The target was a PhoP family transcriptional regulator from Nocardioides.

Target sequence: MLKVQDVRLDPHERKVWRGDREIRLSRKEFDLLHALMARAGLVVTRAELMEDVWDTTFWTSSKTIDVHLGWLRRKLDDDPRKPRLITTLRGHGLRFETSAETT

Starting nanobody, numbered sequentially along the chain: QVQLVESGGGLVQAGDSLRLSCAASGRTSSIYKMAWFRQAPGKEREFVAAITLPFGRPYYADSVRGRFTISKDNAKNTVNLRMNSLKSEDTAIYYCAARGIGYSGRASDPSGYQYWGQGTQVTVSS

Computed backbone of the complex, before any changes:
Amino acid sequence: MLKVQDVRLDPHERKVWRGDREIRLSRKEFDLLHALMARAGLVVTRAELMEDVWDTTFWTSSKTIDVHLGWLRRKLDDDPRKPRLITTLRGHGLRFETSAETT
Amino acid sequence: QVQLVESGGGLVQAGDSLRLSCAASGRTSSIYKMAWFRQAPGKEREFVAAITLPFGRPYYADSVRGRFTISKDNAKNTVNLRMNSLKSEDTAIYYCAARGIGYSGRASDPSGYQYWGQGTQVTVSS
Repeated sequence: MLKVQDVRLDPHERKVWRGDREIRLSRKEFDLLHALMARAGLVVTRAELMEDVWDTTFWTSSKTIDVHLGWLRRKLDDDPRKPRLITTLRGHGLRFETSAETT
Repeated sequence: QVQLVESGGGLVQAGDSLRLSCAASGRTSSIYKMAWFRQAPGKEREFVAAITLPFGRPYYADSVRGRFTISKDNAKNTVNLRMNSLKSEDTAIYYCAARGIGYSGRASDPSGYQYWGQGTQVTVSS
């Protein structure tokens, strides 16, 4: 079980909660969230996410990550303009924040 | 606190197959990724393959893609490397490595792995 802020993720049962509310995610949305939460507080590059979540033997655009991030943020109720959970660091990657206060 | 023990190395002929195993013990629930690296005499340590737990997603170096298969056995906390069509260039000490939760970096970067086995020798004769 991973827990960061009020998000809990069970890798075995593939379940996610925000607070008391269970959030239903697609397979790729879950895998993306899991990869970020496993490295909470660290910047994870798009290249690393492609290795971990998508099969790197196929050429897929990193834009696939951005599409799934958008869906994930909506389901988690994370405002992309003032994110509390997942921050995009342009040119560097993504970070799951360890605290709700972001810059 | 994770211990890794490799097994299955040996002397084989070119074209043969060999299966390496890496058994993990200790706090194995904290492991996020396991990998194989190899080092031939006089050369730098080279990435071979990795598997991201719990996804089971493999990642291979180009030099072994299509010949080697990495897989996991969750019931035994074991990661296996099946090596087919072995070449003399595959001769090396093979190291198992593991990366826990809270670490980042490319699968091919050995500095991102905090746990290492002692290595097992694979020698491929022509």

Nothing was measured in the laboratory, so every structure and effect on binding is a prediction.

In the Tyr32Ile+Tyr59Asn+Ile101Thr mutant, predicted recognition of the target was poorer than in the incumbent, the starting design. The binder's Tyr32, in CDR1, had rested against the target's Ala38 and Arg39, hydrogen bonding to the latter. Tyr59 in CDR2 had lain against the target's Glu51, and Ile101 in CDR3 against its Ala38. The mutant could not be placed reliably, perhaps because smaller side chains covered less of this surface.

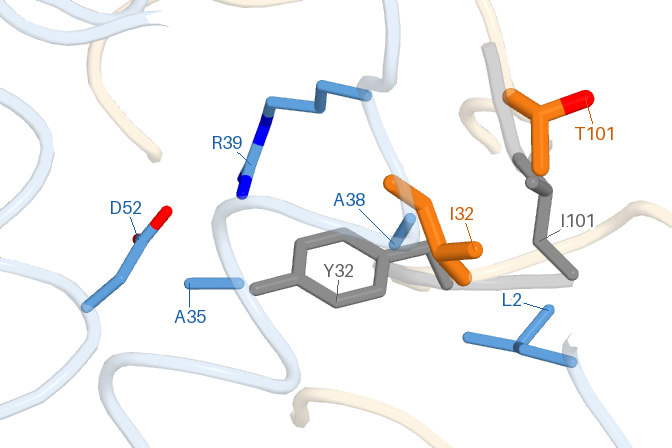
Tyr32Ile+Ile101Thr near the target's Ala38 and Arg39, with old side chains gray, new ones orange and target residues blue. The close-ups each come from a single predicted structure, whose polar contacts are dashed; the text goes by what most predictions agree on, which may be fewer bonds.

Set against the incumbent, Tyr32Phe+Thr52Ser+Arg106Lys was predicted to underperform. These conservative replacements removed the hydroxyl from Tyr32 and altered two partners of target acids: Thr52 in CDR2, hydrogen bonded to Asp52, and Arg106 in CDR3, salt-bridged to Glu51. No dependable pose emerged, and no single replacement could be blamed.

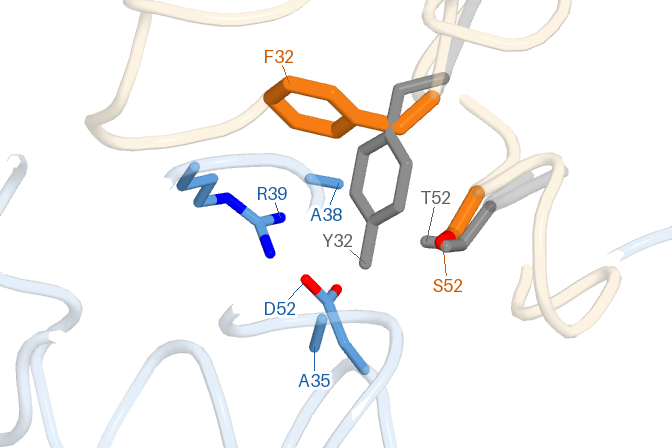
Tyr32Phe+Thr52Ser near the target's Ala38, Arg39 and Asp52.

Basically, Pro54Ala+Phe55Leu+Ser104Thr pushed predicted binding downward. In CDR2, Pro54 and Phe55 had leaned on the target's helical His34, with Phe55 also reaching Asp31. In CDR3, Ser104 had hydrogen bonded to the target's Glu48. The mutant's position was uncertain, leaving the cause unresolved.

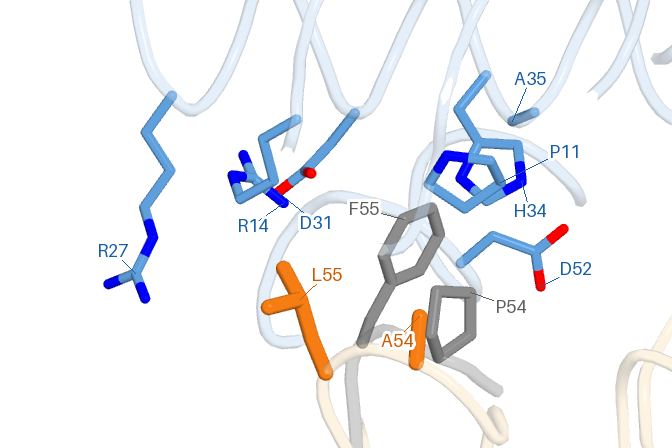
Pro54Ala+Phe55Leu, laid onto the earlier pose, near the target's Asp31 and His34.

Next came Thr52Asp+Phe55Ile+Tyr59Arg+Arg106Lys, whose computed binding was weaker than the incumbent's. It put a carboxylate where the binder had hydrogen bonded to the target's Asp52, inviting repulsion, and removed the rings lying against the target's His34 and Glu51. Without a credible pose, these remained only possible causes.

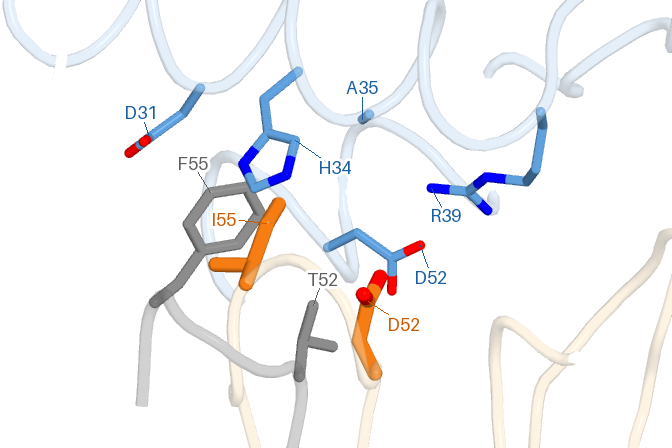
Thr52Asp+Phe55Ile near the target's Asp31, His34 and Asp52.

In the Tyr59Glu+Gly102Leu+Gly105Leu+Arg106Asn mutant, modelled recognition fell below the incumbent's, and no clear pose formed. The CDR3 glycines had made backbone hydrogen bonds, Gly102 to the target's Ala38 and Gly105 to its Glu48, and leucines may have obstructed that close approach. Beside the target's Glu51, the binder also exchanged a positive partner for a neutral one and added an acid.

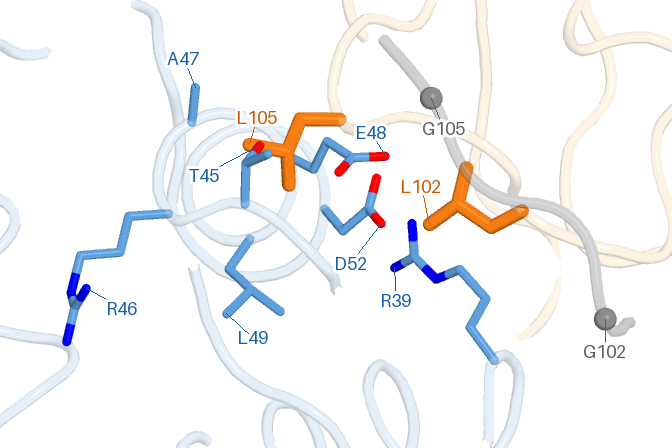
Gly102Leu+Gly105Leu, laid onto the earlier pose, near the target's Arg39 and Glu48.

The set Thr52Asn+Tyr59Asp+Tyr103Phe+Gly105Tyr was expected to underperform the incumbent. Tyr103 in CDR3 had only grazed the target's Arg39 and Leu42. Likelier liabilities were another acid near the target's Glu51 and bulk where Gly105 had approached its Glu48, though the mutant was too poorly placed to tell.

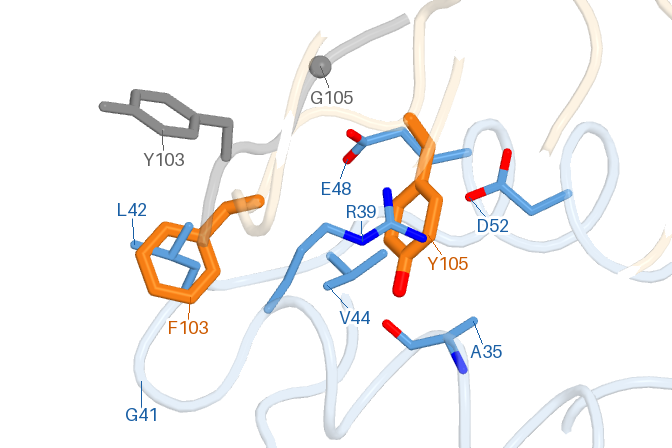
Tyr103Phe+Gly105Tyr, laid onto the earlier pose, near the target's Arg39, Leu42 and Glu48.

In short, Tyr32Arg+Arg57Lys+Gly105Asp lowered predicted binding. Arg57 in CDR2 had lain along the target's Asp52, Val53 and Trp54, hydrogen bonding to the Val53 backbone. No trustworthy pose showed whether lysine could substitute. The other replacements risked repulsion, placing arginine by the target's Arg39 and aspartate by its Glu48.

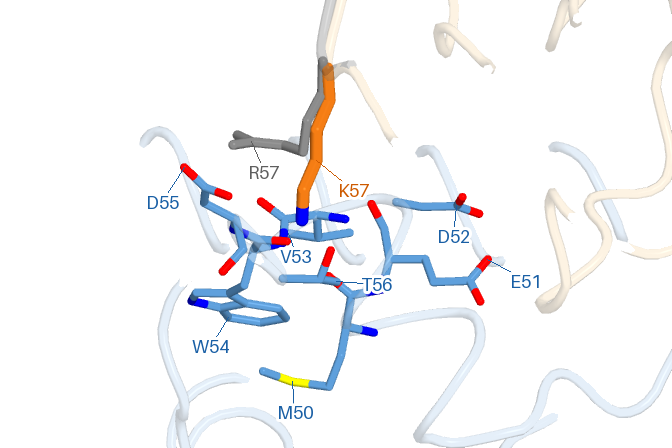
Arg57Lys, laid onto the earlier pose, near the target's Asp52, Val53 and Trp54.

Pro54Ala was then assessed alone, and its computed binding was stronger than the incumbent's. Where proline had pressed on the target's His34, alanine only brushed Pro11, Arg14 and His34. The binder's Tyr32 now reached that histidine, and Arg57 formed a salt bridge with the target's Asp55, although Thr52 lost its hydrogen bond. Removing the rigid ring may have let CDR2 settle differently. This mutant became the incumbent.

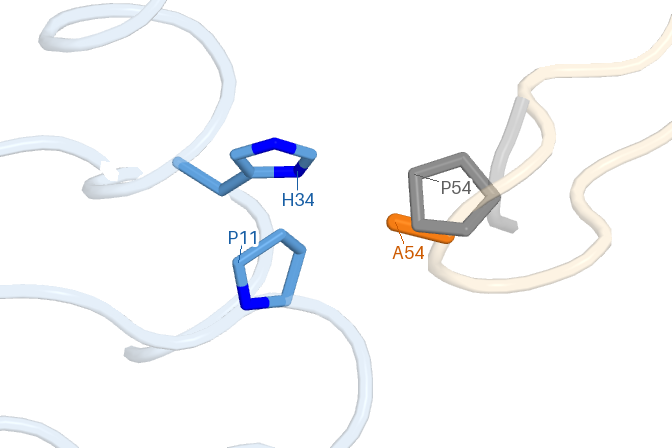
Pro54Ala near the target's Pro11 and His34.

In the Phe55Ile mutant, predicted recognition was far poorer than in the incumbent. Phenylalanine had covered the target's Asp31 and His34, whereas isoleucine gave no reliable pose. Hydrophobicity alone was evidently insufficient, and branching next to the backbone may have fitted badly.

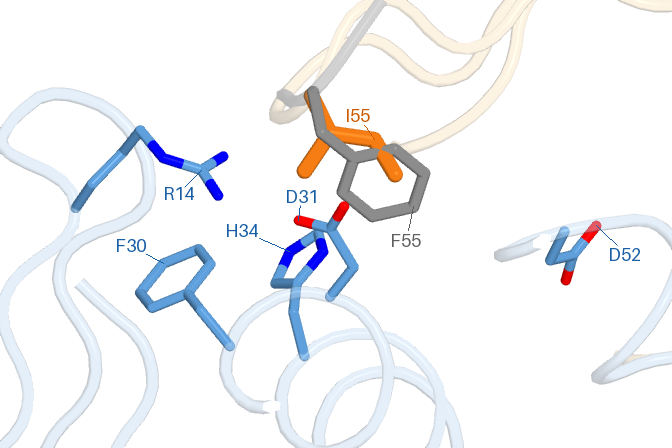
Phe55Ile near the target's Phe30, Asp31 and His34.

Against the incumbent, Phe55Ile+Gly102Tyr+Tyr103Lys+Ser104Asn was predicted to underperform badly, with no settled pose. Phe55Ile had already been damaging alone, so the CDR3 replacements could not be judged. They altered the glycine bonded to the target's Ala38 and the residues beside its Arg39, against which Ser104 now rested.

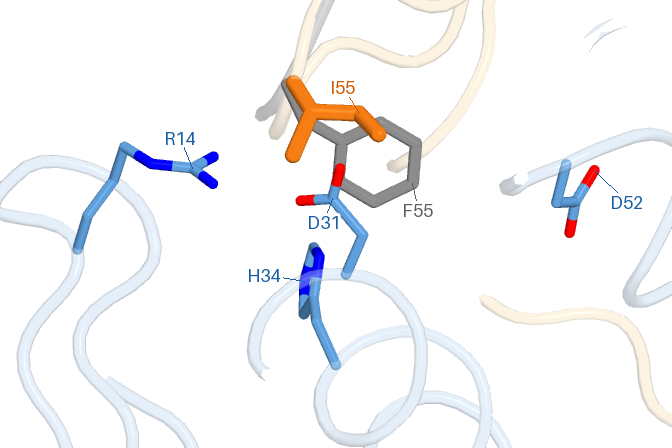
Phe55Ile, laid onto the earlier pose, near the target's Asp31 and His34.

Put simply, Ala107Arg drove predicted binding sharply downward. This CDR3 alanine had hydrogen bonded through its backbone to the target's Glu51. Arginine seemed chemically suited to that acidic neighborhood, yet the mutant could not be positioned with confidence, and the contacts did not explain why.

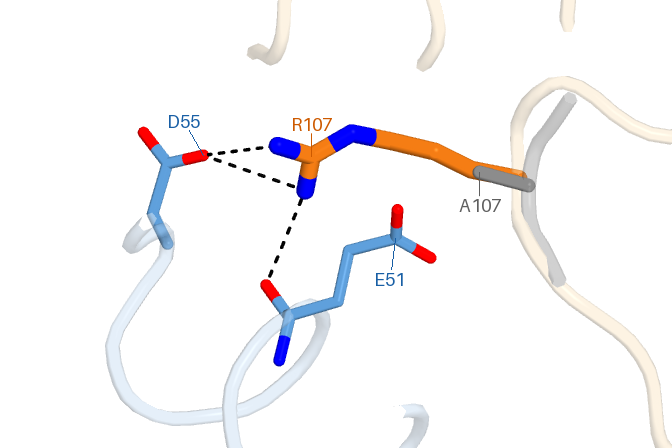
Ala107Arg near the target's Glu51 and Asp55.

For Thr52Arg+Arg57Tyr+Gly105Asn+Ala107His, computed binding was much weaker than the incumbent's. It removed the binder's salt bridge to the target's Asp55, enlarged a residue skimming its Asp52, and added bulk where CDR3's backbone met its Glu48 and Glu51. Crowding was plausible, but no dependable pose confirmed it.

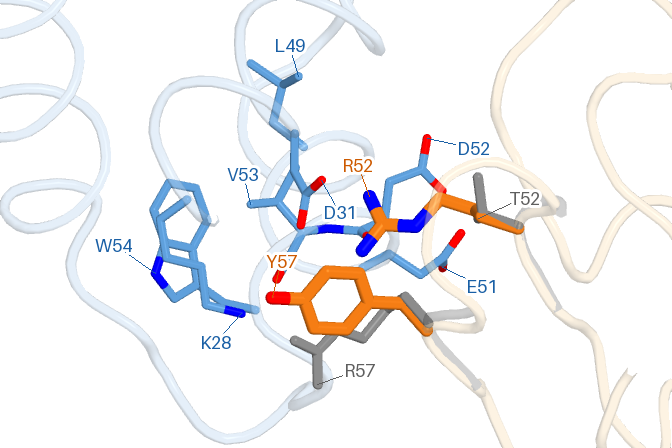
Thr52Arg+Arg57Tyr, laid onto the earlier pose, near the target's Asp52 and Val53.

In the Ser104Thr mutant, modelled recognition was far below the incumbent's. Serine had sat against the target's Arg39, and adding just a methyl group left the binder without a convincing pose. The contacts offered no reason for so large an effect.

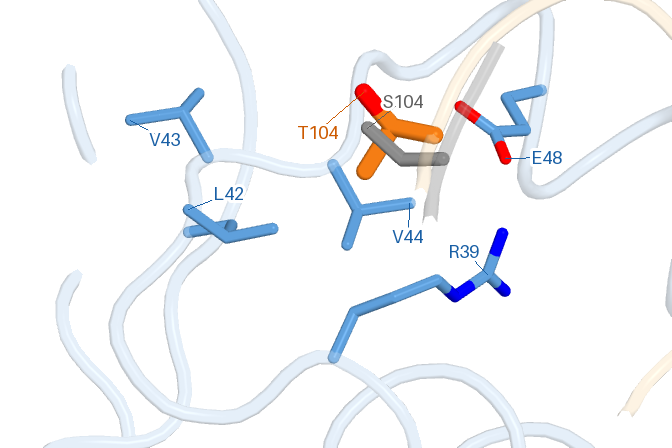
Ser104Thr near the target's Arg39, Leu42 and Glu48.

The set Arg57Asn+Arg99Ile+Ser104Thr was predicted to outperform the incumbent, and replaced it. Asn57 gave up the salt bridge to the target's Asp55 but hydrogen bonded to its Arg27, Asp31 and Asp52 backbone. An amide both donates and accepts hydrogen bonds, which suited this mixture of charges. Thr104 lay against the target's Arg39 and Leu42, while position 99 in CDR3 had no lasting contact before or after. The binder's Tyr32 lost its hydrogen bond to the target's Arg39 but gained packing on Ala35 and Asp52. Since Ser104Thr had hurt alone, one or both companions apparently made it acceptable.

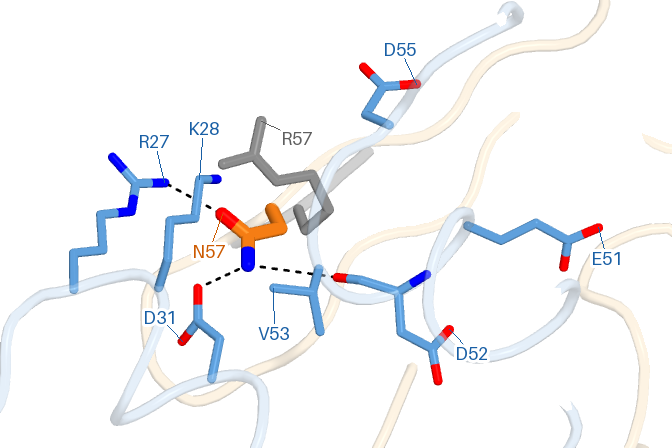
Arg57Asn near the target's Arg27, Asp31 and Asp52.

Overall, Lys33Arg+Pro58Thr+Ile101Leu+Ala107Arg pushed predicted binding steeply downward. Arg33 in CDR1 kept lysine's salt bridge to the target's Asp52, and Leu101 kept isoleucine's packing on its Leu2 and Ala38. Arg107 even added a salt bridge to the target's Asp55. However, Thr58 lost proline's faint contact with that aspartate, and the binder's Tyr32 and Thr52 lost their hold on the target's Asp52. These mixed changes did not clearly explain the drop.

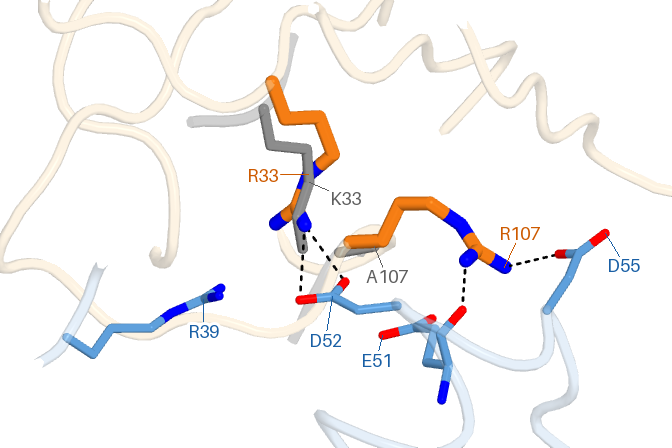
Lys33Arg+Ala107Arg near the target's Glu51, Asp52 and Asp55.

Assessed next was Lys33Arg+Leu53Trp+Phe55Leu+Ala107Arg, whose computed binding was far stronger than the incumbent's. Arg33 now bridged the target's Glu48 as well as Asp52, despite remaining near its positive Arg39. Arg107 kept its backbone hydrogen bond and formed salt bridges with the target's Glu51 and Asp55. Leu55 gave up phenylalanine's contacts with the target's Arg14 and Arg27, settling among Pro11, Phe30, Asp31 and His34. Position 53 stayed out of steady contact, and the binder's Tyr59 engaged the target's Asp52. Both arginines had also been in the preceding mutant, so any benefit from them seemed to depend on the surrounding CDR residues. The whole set was carried forward.

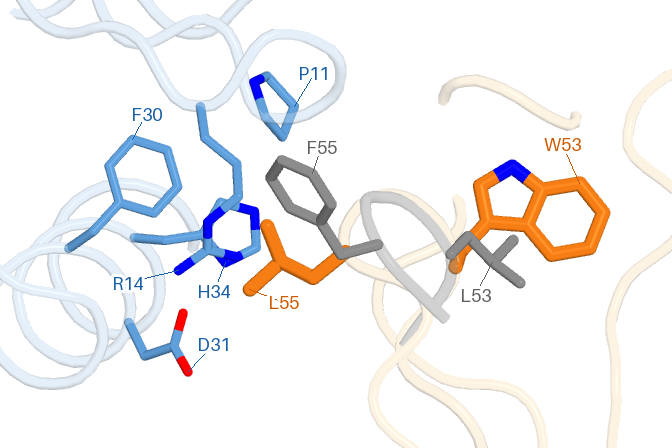
Leu53Trp+Phe55Leu, with the old binder laid onto the new pose, near the target's Pro11, Phe30 and His34.

In the Tyr32Glu mutant, predicted recognition was much poorer than in the incumbent, and no reliable pose remained. Tyrosine had spanned the target's His34, Ala38 and Arg39 while hydrogen bonding to its Asp52. Glutamate probably sacrificed that broad packing and brought negative charge too near the aspartate.

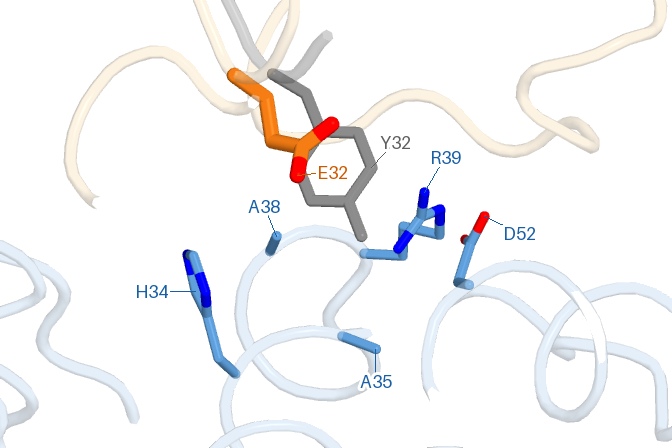
Tyr32Glu near the target's His34, Ala38, Arg39 and Asp52.

Compared with the incumbent, Ala54Val was expected to underperform. Valine kept alanine's contact with the target's Pro11 and added His12, but the binder's Leu55 lost its packing on the target's Phe30. The extra bulk may have displaced a more useful neighbor.

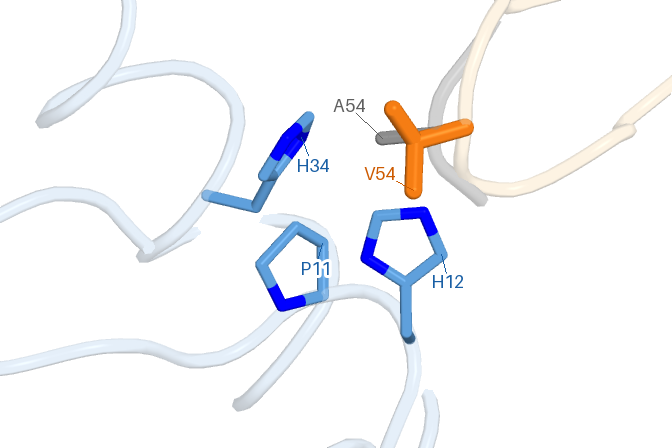
Ala54Val near the target's Pro11, His12 and His34.

The best design was therefore Lys33Arg+Leu53Trp+Pro54Ala+Phe55Leu+Arg57Asn+Arg99Ile+Ser104Thr+Ala107Arg, with a confidently modelled interface and predicted binding far above that of the start.

Final sequence: QVQLVESGGGLVQAGDSLRLSCAASGRTSSIYRMAWFRQAPGKEREFVAAITWALGNPYYADSVRGRFTISKDNAKNTVNLRMNSLKSEDTAIYYCAAIGIGYTGRRSDPSGYQYWGQGTQVTVSS

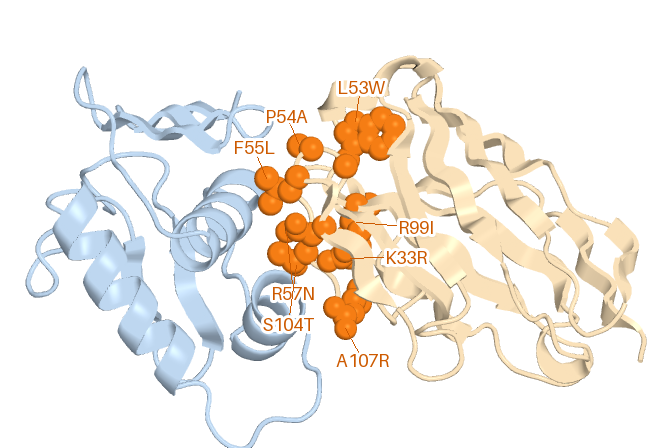
The final complex, with the target pale blue, the binder pale orange and side chains that differ from the start as orange spheres.

The predictions favored a binder that met the target's acidic Glu48, Glu51, Asp52 and Asp55 with arginines, at CDR positions 33, 106 and 107 and framework position 65, supported by Tyr59. They favored tyrosine at binder position 32 across the target's His34, Ala38 and Arg39, and a small alanine at 54 beside its Pro11. In the best combination, Leu55 covered the target's Phe30 and His34, Asn57 paired with its Arg27 and Asp31, and Ile101 and Thr104 lay against its Ala38 and Leu42 respectively. Glycines at 102 and 105 kept CDR3's backbone hydrogen bonds, although they were only ever replaced in groups.

The clearest things to avoid were glutamate at binder position 32, proline or valine at 54, and isoleucine at 55. Acids facing the acidic patch and bulk at the glycines appeared only in losing combinations. Context mattered as well: Ser104Thr and Ala107Arg each lowered predicted binding alone, yet both belonged to the best design.